The target is a thioredoxin from a basidiomycete fungus, and the sequence used here may be only one domain of the full protein. The binder is a minibinder, a single chain of 87 residues built from three helices.

Target sequence: MATAQGNDDAEHPVKLYVYDLSRGMARSMSMSLTGRQIDGIWHTSIVAYDREYFFGQGISITYPGASHHGAPIETFDLGSTSIDRETFEGALLPDLRDRFRPQDYNLLSWNCNNFTQEVAQILTGADIPAHIRSLPQDFLSTPFDRLHVQSARC

Starting binder sequence: SERERLIEEFRRRVVELIEEFEERVKSKSGKDIREIIIDFIQEFVKIVKEFREALEKSGALDEEAREVLKQGVGRALFAIWDVSSRY

A model of the two together, with the target as the first chain:
């Protein structure tokens, strides 16, 4: 019979939630409109400790499925961690907040999927699925109009 | 040409839609961000459908017009991603 002295709290499941920011538009329209298949625009979050963690305007913490991103289209088990919520939020998250600041967000180089990859590594040693880290680079490299103001940056 | 006119109209409509989208997000009825995104998607799909139909009717749906469609889709997806990531 296990006691209550910490061993029964040793493992916390860690999941990845995947959201399609295009809400199906990319998949349903891309072949007929563009001649190529685009499966979606992926946002991901880490779900652990009955919390959801993601990067956008800095690091956000919500209850699972409670963000503006809608319902996840897919979830992945990333394994488990012996790091408890208090240690993660109190000791590890402050360092992550310094590297994932609102002004640091960049769709190409420093986005929500970079954050979830780092947290997955920290908590479980796993990678997030490789296809999620892929970006639709060709959309970003071909200008649509010349008046586009790129205010990225600060 | 007819193709060039249709392309110019499409670009204008997409840019205007994106500018309105970004303004609505800034003025935020905060808890309505999801609805603002859904409205944007619906309007963009309508603009794309009208542009493609006009190209087909005029016989102008060629490789260059398809490239413009691709660029417009990419621009709209970028706008959705940018807004969505700001939470």
């Amino acid at each position: 019979m296990a006691t209550a002295q910490g061993n029964d709290d040793a493992e916390h499941p860690v999941k990845l939630y995947v959201y399609d920011l295009s809400r199906g538009m990319a998949r349903s329209m891309s072949m007929s409109l563009t001649g190529r298949q685009i499966d979606g625009i992926w946002h991901t979050s880490i779900v652990a400790y009955d919390r959801e963690y993601f990067f956008g305007q800095g690091i956000s913490i919500t209850y699972p499925g409670a963000s503006h991103h809608g319902a996840p289209i897919e979830t992945f088990d990333l394994g488990s961690t012996s790091i408890d919520r208090e240690t993660f939020e109190g000791a590890l998250l402050p360092d992550l907040r310094d590297r994932f600041r609102p002004q640091d967000y960049n769709l190409l180089s420093w986005n929500c999927n970079n954050f979830t990859q780092e947290v997955a590594q920290i908590l479980t040693g796993a990678d997030i699925p490789a296809h999620i880290r892929s970006l639709p680079q060709d959309f970003l490299s071909t200008p649509f109009d010349r008046l586009h103001v790129q205010s990225a940056r600060c | 040409s007819e193709r060039e006119r249709l392309i110019e109209e499409f670009r204008r409509r997409v840019v205007e839609l994106i500018e309105e989208f970004e303004e609505r997000v800034k003025s935020k009825s905060g808890k309505d961000i999801r609805e603002i995104i859904i409205d944007f998607i619906q309007e963009f799909v309508k603009i794309v459908k009208e542009f493609r139909e006009a190209l087909e009717k005029s016989g102008a749906l060629d490789e260059e017009a398809r490239e413009v469609l691709k660029q417009g889709v990419g621009r709209a997806l970028f706008a959705i991603w940018d807004v969505s990531s700001r939470y």

The binder sits against a mostly greasy patch of the target. Target Met25, Ala26, Met29 and Leu33 lie on helices, with Leu21 and Arg23 in the loop before them. Phe144, Leu107, Tyr105 and His68 come from other loops, and Leu135 and Phe139 from another helix. In the starting design, helix 1 leans on target Phe144, helix 2 runs along Arg23, Met25, Met29 and Leu33, and helix 3 reaches across much of the site.

Structures and binding outcomes on this page are all computed; no experiment has confirmed them. Each candidate is made from the best design so far and compared with it.

## Candidate 1: I80Q

Note re I80Q, a mutation in binder helix 3: predicted to weaken affinity for the target. Ile80 rests on target Leu21 and Met25, two greasy side chains. Gln80 cannot be placed with confidence, so its new contacts are unknown. A likely reason for the drop is that a polar amide suits this greasy spot less well than Ile does. The starting design remains the best design so far.

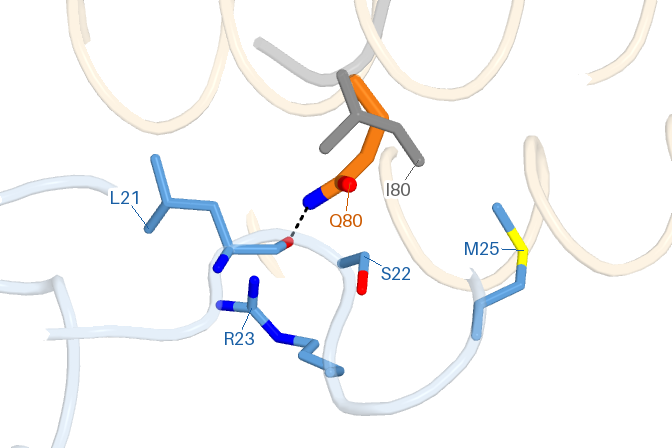
Close-up of I80Q, with the old side chain in gray, the new one in orange and target residues Leu21, Ser22, Arg23 and Met25 in blue. Dashes in these pictures mark polar contacts in a single prediction; some don't hold up in repeat predictions, and the text doesn't count them.

## Candidate 2: K70A/R86Q/Y87F

Taken together, the K70A/R86Q/Y87F mutations may well bind the target more tightly than the best design so far, according to the prediction. All three sit at or near the C-terminal end of the binder. Lys70 touches target Thr34 and Phe139 and forms a salt bridge with Asp138, but it also lies near the like-charged Arg36. Ala70 gives up all of that and meets Phe144 instead. Residue 86 keeps its backbone hydrogen bond to target Gln57, and residue 87 stays against His68.

The pose shifts too: binder Phe10, Arg11 and Val14 let go of target Phe144, while Val73 reaches Met29. Relief of the charge clash at Arg36 may help, but the mutations come as a set and none can be credited alone. All three are carried forward.

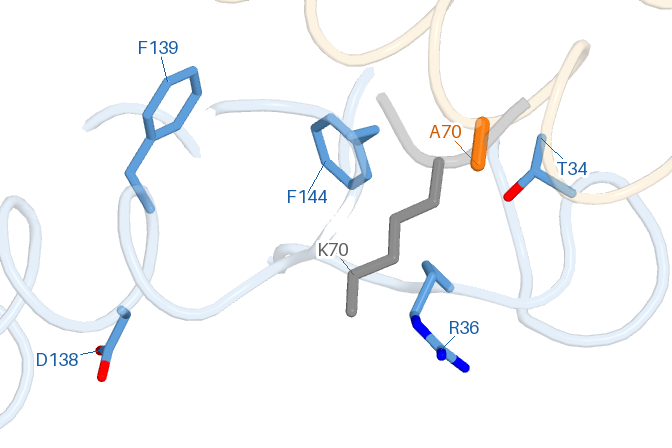
Close-up of K70A, with target residues Thr34, Arg36, Asp138, Phe139 and Phe144.

## Candidate 3: V45P

Mutant: V45P, in binder helix 2; predicted classification: affinity-enhancing. Val45 lies against target Met25 and Met29, and Pro45 touches the same two residues. Elsewhere, binder Ile38 picks up target Arg23 and Gln71 loses Leu147. Proline usually disfavors the middle of a helix, so the gain is surprising, and these contacts do not explain it. V45P joins the three earlier mutations in the best design so far.

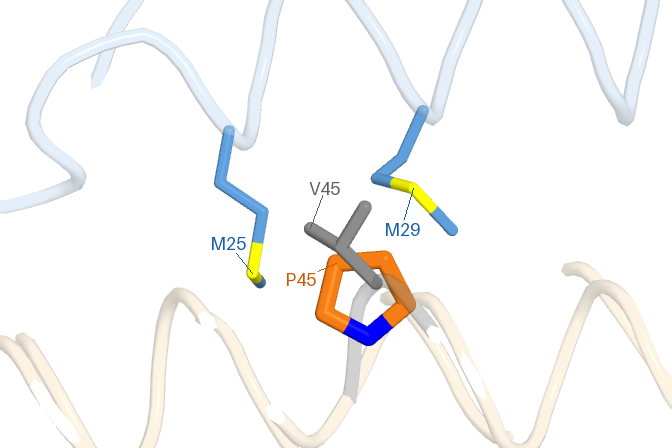
Close-up of V45P, with target residues Met25 and Met29.

## Candidate 4: E35Q

Effect of E35Q, in binder helix 2, on target engagement: predicted to be reduced relative to the best design so far. Neither Glu35 nor Gln35 makes a steady contact with the target. The mutation removes a negative charge, but nothing at the interface shows why that matters. Glu35 stays.

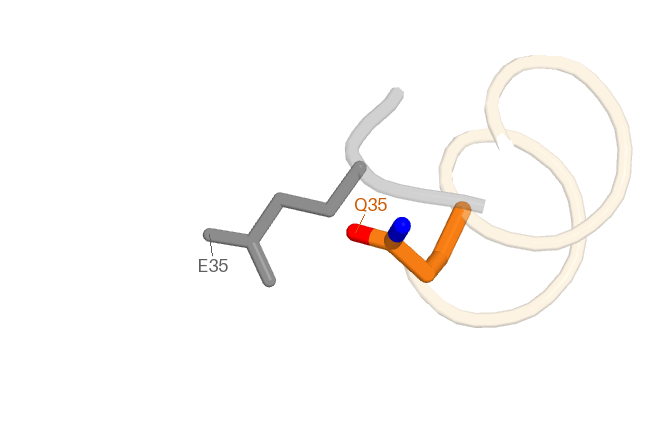
Close-up of E35Q, where no target residue is near enough to be drawn.

## Candidate 5: R34Q

Note re R34Q, in binder helix 2: predicted to leave affinity for the target about as is. Arg34 sits close to target Arg23, a pairing of like charges. The side chain of Gln34 instead hydrogen-bonds to the backbone of target His68 and lies against that residue. This looks like an improvement on paper, yet no gain is predicted, and the contacts do not say why. Arg34 is kept.

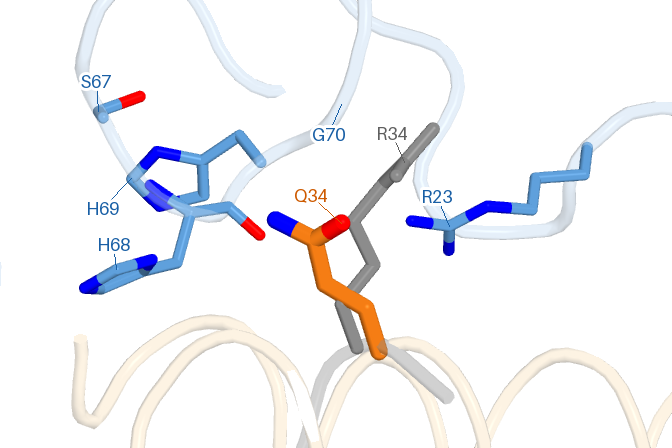
Close-up of R34Q, with target residues Arg23, Ser67, His68, His69 and Gly70.

## Candidate 6: R34Q/L77Y/F78H

Taken together, the R34Q/L77Y/F78H mutations may well bind the target less tightly than the best design so far, by the prediction. Gln34 makes the same new contacts with target His68 as before. In helix 3, Leu77 touches target Met25, Ala26, Ile41, Phe139 and Phe144; Tyr77 keeps all but Phe144. Phe78 covers Leu107, Phe139, His148 and Ala152, and His78 holds only Leu107.

The pose shifts, and binder Phe44 and Ile80 both lose Met25, though Trp81 gains a hydrogen bond to Tyr105. Since R34Q alone is roughly neutral, the loss probably lies with the two helix 3 mutations, which cannot be separated here. A plausible factor is that His, being more polar than Phe, suits a greasy pocket less. None of the three is kept.

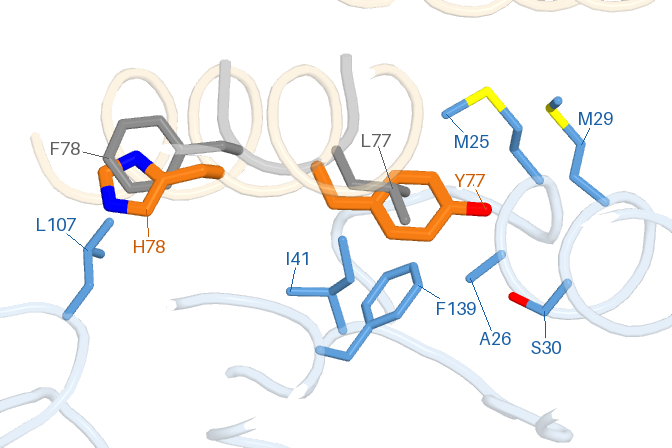
Close-up of L77Y and F78H, with target residues Met25, Ala26, Met29, Ser30, Ile41, Leu107 and Phe139.

## Candidate 7: P45N/A70Y/R75S

Mutant: P45N/A70Y/R75S; predicted classification: affinity-reducing. Pro45 touches target Met25 and Met29, while Asn45 keeps only Met29. Ala70 meets Thr34, and the larger Tyr70 adds Arg36 and Ile38. Residue 75 makes only glancing contact either way, with His148 as Arg and Phe144 as Ser. The pose moves, costing binder Ile38 its hold on target Arg23 and Trp81 its contact with Leu108.

More contact at position 70 does not rescue the set. Polar Asn beside two methionines may be part of the cost, but the three effects are not separated. The best design so far is unchanged.

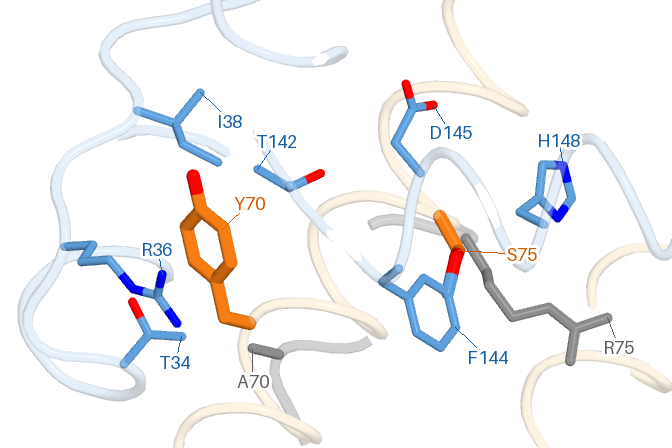
Close-up of A70Y and R75S, with target residues Thr34, Arg36, Ile38, Thr142, Phe144, Asp145 and His148.

## Candidate 8: I41F/F44S/L77V

Effect of I41F/F44S/L77V on target engagement: predicted to be greatly reduced relative to the best design so far. All three positions face the greasy center of the site. Ile41 touches target Ser22, Arg23 and Met25, Phe44 touches Met25, and Leu77 spans Met25, Ala26, Ile41, Phe139 and Phe144. None of the replacements can be placed with confidence.

Swapping Phe for small, polar Ser and trimming Leu to Val both remove greasy surface, which may contribute. How the loss divides among the three is unknown. All three original residues stay.

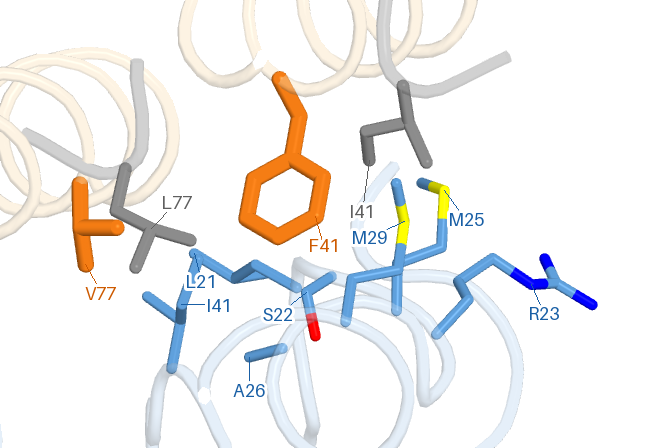
Close-up of I41F and L77V, with target residues Leu21, Ser22, Arg23, Met25, Ala26, Met29 and Ile41.

## Candidate 9: E4R

Note re E4R, near the start of binder helix 1: predicted to leave affinity for the target about as is. The mutation reverses a charge, but neither Glu4 nor Arg4 makes a steady contact with the target. Distance from the interface is the likely reason so little changes. Glu4 is retained.

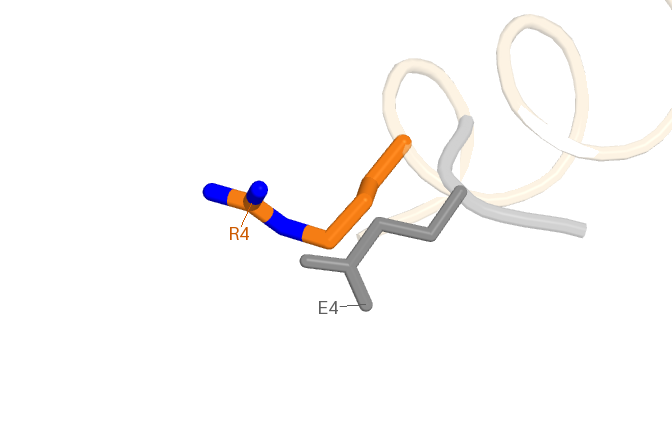
Close-up of E4R, where no target residue is near enough to be drawn.

## Candidate 10: I80F

Taken alone, the I80F variant may well bind the target about as tightly as the best design so far, according to the prediction. Ile80 touches target Leu21 and Met25; Phe80 keeps both and adds Ser22 and Ile41. Against that, binder Leu77 loses Met25 and Ile41, and Ile38 loses Arg23. The gains and losses may roughly cancel. Phe, unlike the Gln tried earlier, is greasy like Ile, which may be why this position tolerates it. Ile80 stays.

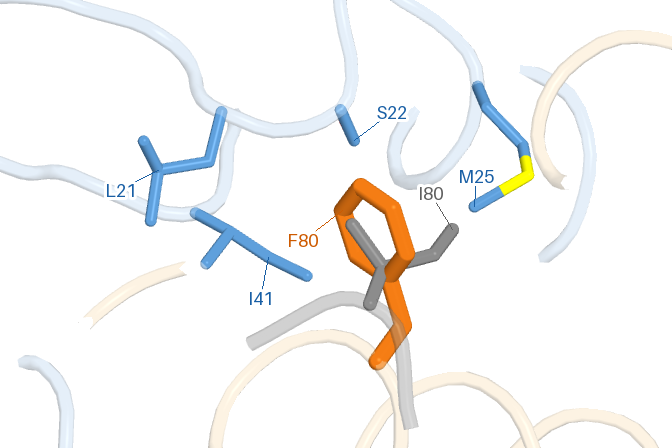
Close-up of I80F, with target residues Leu21, Ser22, Met25 and Ile41.

## Candidate 11: P45M/F78W/F87T

Mutant: P45M/F78W/F87T; predicted classification: strongly affinity-reducing. Met45 touches target Met25 and Met29, just as Pro45 does. Trp78 keeps Leu107 and gains Leu140, but loses Phe139, His148 and Ala152. Thr87 still lies against His68 and adds a hydrogen bond to it. Binder Trp81 also loses Leu108 and Phe139, while Arg11, Val14 and Arg75 gain Phe144.

The larger Trp may fit the space around Phe78 poorly, but the three mutations are not told apart. None is carried forward.

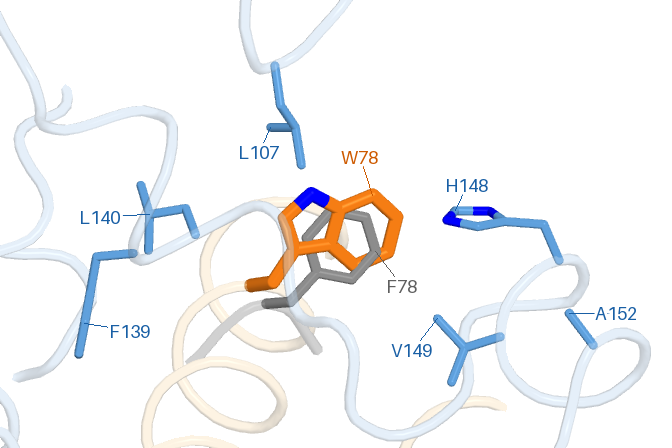
Close-up of F78W, with target residues Leu107, Phe139, Leu140, His148, Val149 and Ala152.

## Candidate 12: Q71K

Effect of Q71K, in binder helix 3, on target engagement: predicted to be comparable to the best design so far. Gln71 grazes target Phe144 and Asp145, and Lys71 grazes Pro143 instead. With so little contact on either side of the swap, a small effect is unsurprising. Gln71 is kept.

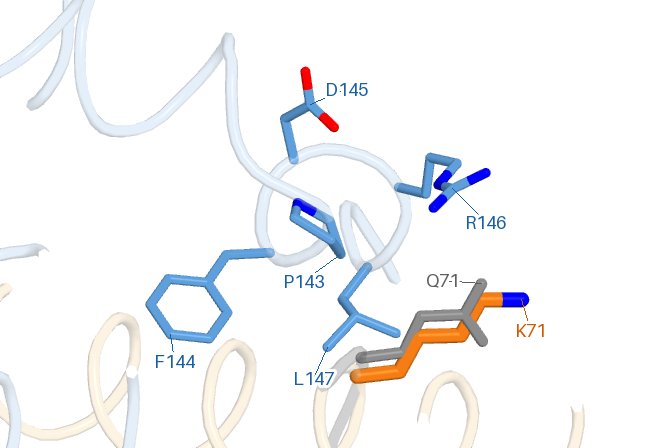
Close-up of Q71K, with target residues Pro143, Phe144, Asp145, Arg146 and Leu147.

## Candidate 13: P45H

Note re P45H, in binder helix 2: predicted to weaken affinity for the target. Pro45 rests on target Met25 and Met29, whereas His45 only grazes Met29. Binder Ile38 also loses Arg23 and Ile41 loses Ser22, though Phe44 gains Met29. This mutation is tested by itself, so the drop belongs to position 45. A more polar side chain probably suits the two methionines less well. Pro45 remains.

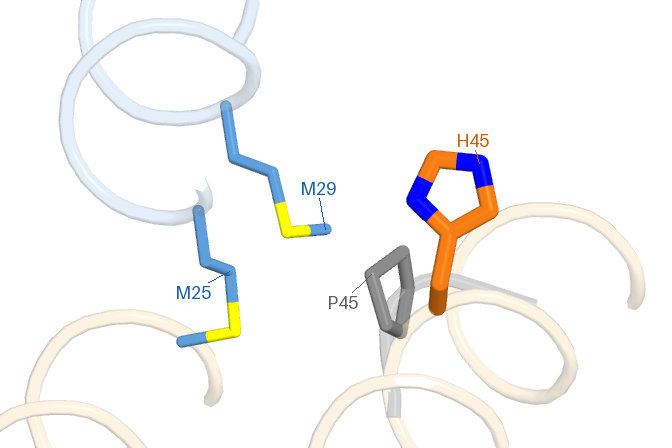
Close-up of P45H, with target residues Met25 and Met29.

## Candidate 14: F87W

Taken alone, the F87W variant may well bind the target less tightly than the best design so far, by the prediction. Phe87 lies against target His68 near the binder's C-terminus, and Trp87 does the same. Binder Phe44 even gains Met29. The contacts therefore do not explain the loss, though Trp's extra size may be awkward here. Phe87 stays.

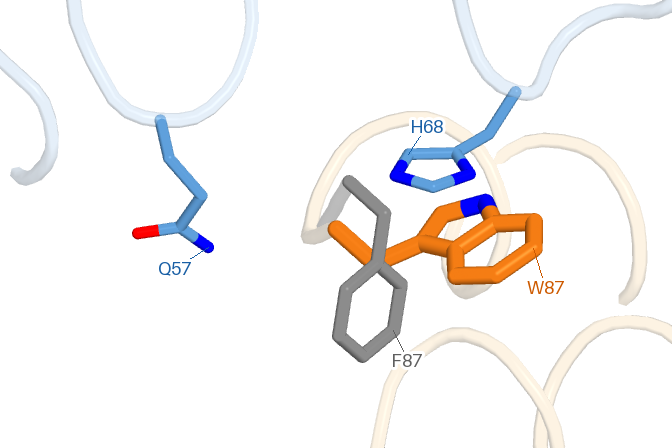
Close-up of F87W, with target residues Gln57 and His68.

## Candidate 15: V73L

Mutant: V73L, in binder helix 3; predicted classification: affinity-enhancing. Val73 touches target Met29 and Phe144. Leu73 keeps both and adds Ser30 and Leu33, while binder Phe44 gains Met29. The likely reason is size: Leu is a larger greasy side chain and covers more of a greasy surface. V73L is carried forward with K70A, R86Q, Y87F and V45P.

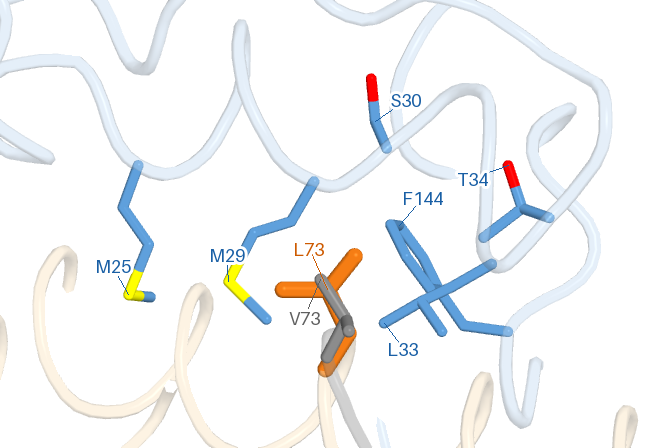
Close-up of V73L, with target residues Met25, Met29, Ser30, Leu33, Thr34 and Phe144.

## Candidate 16: K46R

Effect of K46R, in binder helix 2, on target engagement: predicted to be comparable to the best design so far. Neither Lys46 nor Arg46 makes a steady contact with the target. Both carry a positive charge, so little changes in any case. Lys46 is retained.

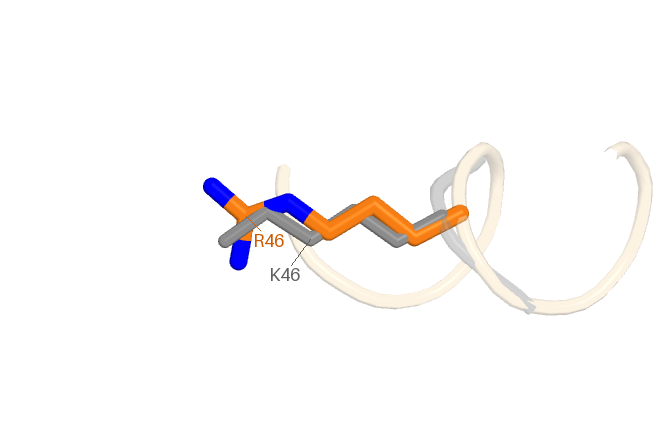
Close-up of K46R, where no target residue is near enough to be drawn.

## Candidate 17: I37A

Note re I37A, in binder helix 2: predicted to weaken affinity for the target by a wide margin. Ile37 only brushes target Leu21 and Arg23, and Ala37 cannot be placed with confidence. Ala does remove greasy bulk, but contacts this light do not account for so large a drop. Ile37 stays.

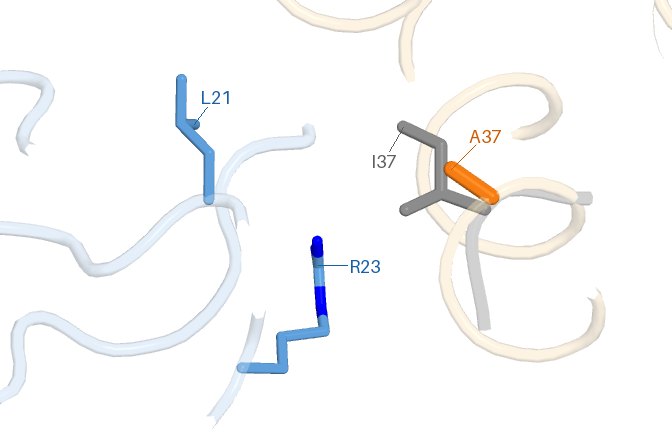
Close-up of I37A, with the variant laid onto the earlier design's pose and target residues Leu21 and Arg23 drawn.

## Candidate 18: F78L

Taken alone, the F78L variant may well bind the target less tightly than the best design so far, according to the prediction. Phe78 touches target Leu107, Phe139 and Val149. Leu78 keeps Phe139 and gains Leu140, but loses the other two. The pose shifts, and binder Phe44 lets go of Met25 and Met29 while Val48 lets go of Met29. Leu is greasy too, so the loss probably reflects Phe's larger, aromatic side chain. Phe78 is kept.

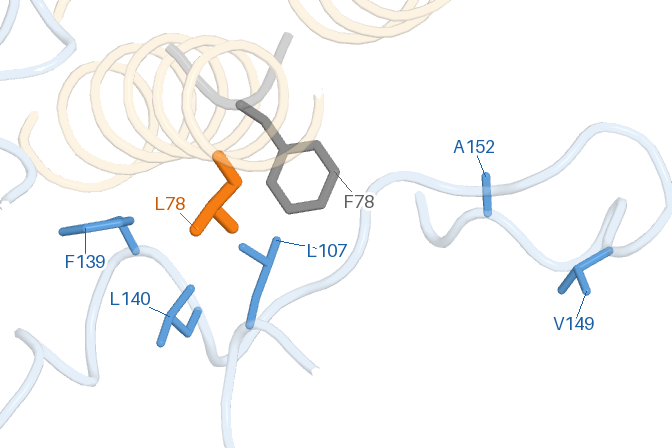
Close-up of F78L, with target residues Leu107, Phe139, Leu140, Val149 and Ala152.

## The final design

The overall best is the design reached with V73L. It differs from the start by V45P, K70A, V73L, R86Q and Y87F, and is predicted to bind far more tightly than the starting design.

Final binder sequence: SERERLIEEFRRRVVELIEEFEERVKSKSGKDIREIIIDFIQEFPKIVKEFREALEKSGALDEEAREVLAQGLGRALFAIWDVSSQF

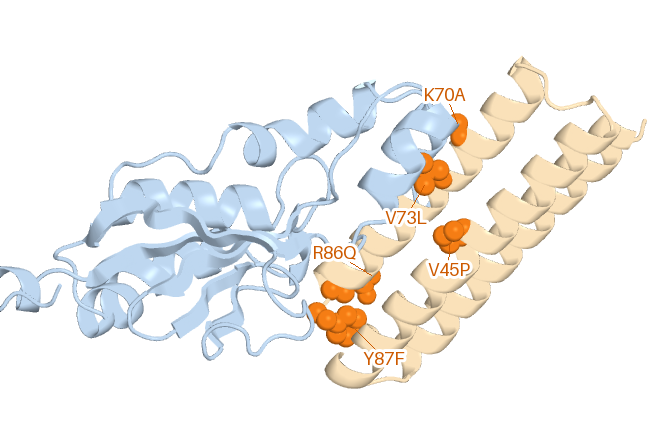
The whole final complex, with the target in pale blue, the binder in pale orange and the side chains that differ from the start as orange spheres.

## What this target wants from a binder

The predictions favor a greasy face on binder helices 2 and 3, set against target Leu21, Met25, Met29, Leu33, Leu107, Phe139 and Phe144. Position 73 favors Leu over Val. Position 78 favors Phe: Leu alone is predicted to do worse, and His and Trp both appear in sets that lose. Position 80 accepts Ile or Phe but not Gln. Ile37 is worth keeping, even though its contacts are slight.

Position 45 favors Pro over Val and His; Asn and Met appear only in losing sets, so their own effects are unsettled. Ile41, Phe44 and Leu77 look important, but their replacements were only tried in groups. Trp81 touches more of the target than most residues in the final design, and no mutation tests it.

At the edge, Phe87 is favored over Trp against His68. Its advantage over Tyr is not isolated, nor are the separate merits of Ala70 and Gln86. Position 34 takes Arg or Gln, and position 71 Gln or Lys, with little predicted change. Positions 4 and 46 tolerate the swaps tried, but Glu35 is better left alone despite touching nothing.

The main things to avoid are polar side chains facing the methionines and leucines, and loss of the aromatic ring at position 78. Extra contacts are not a reliable guide by themselves: several candidates gain some without any predicted benefit.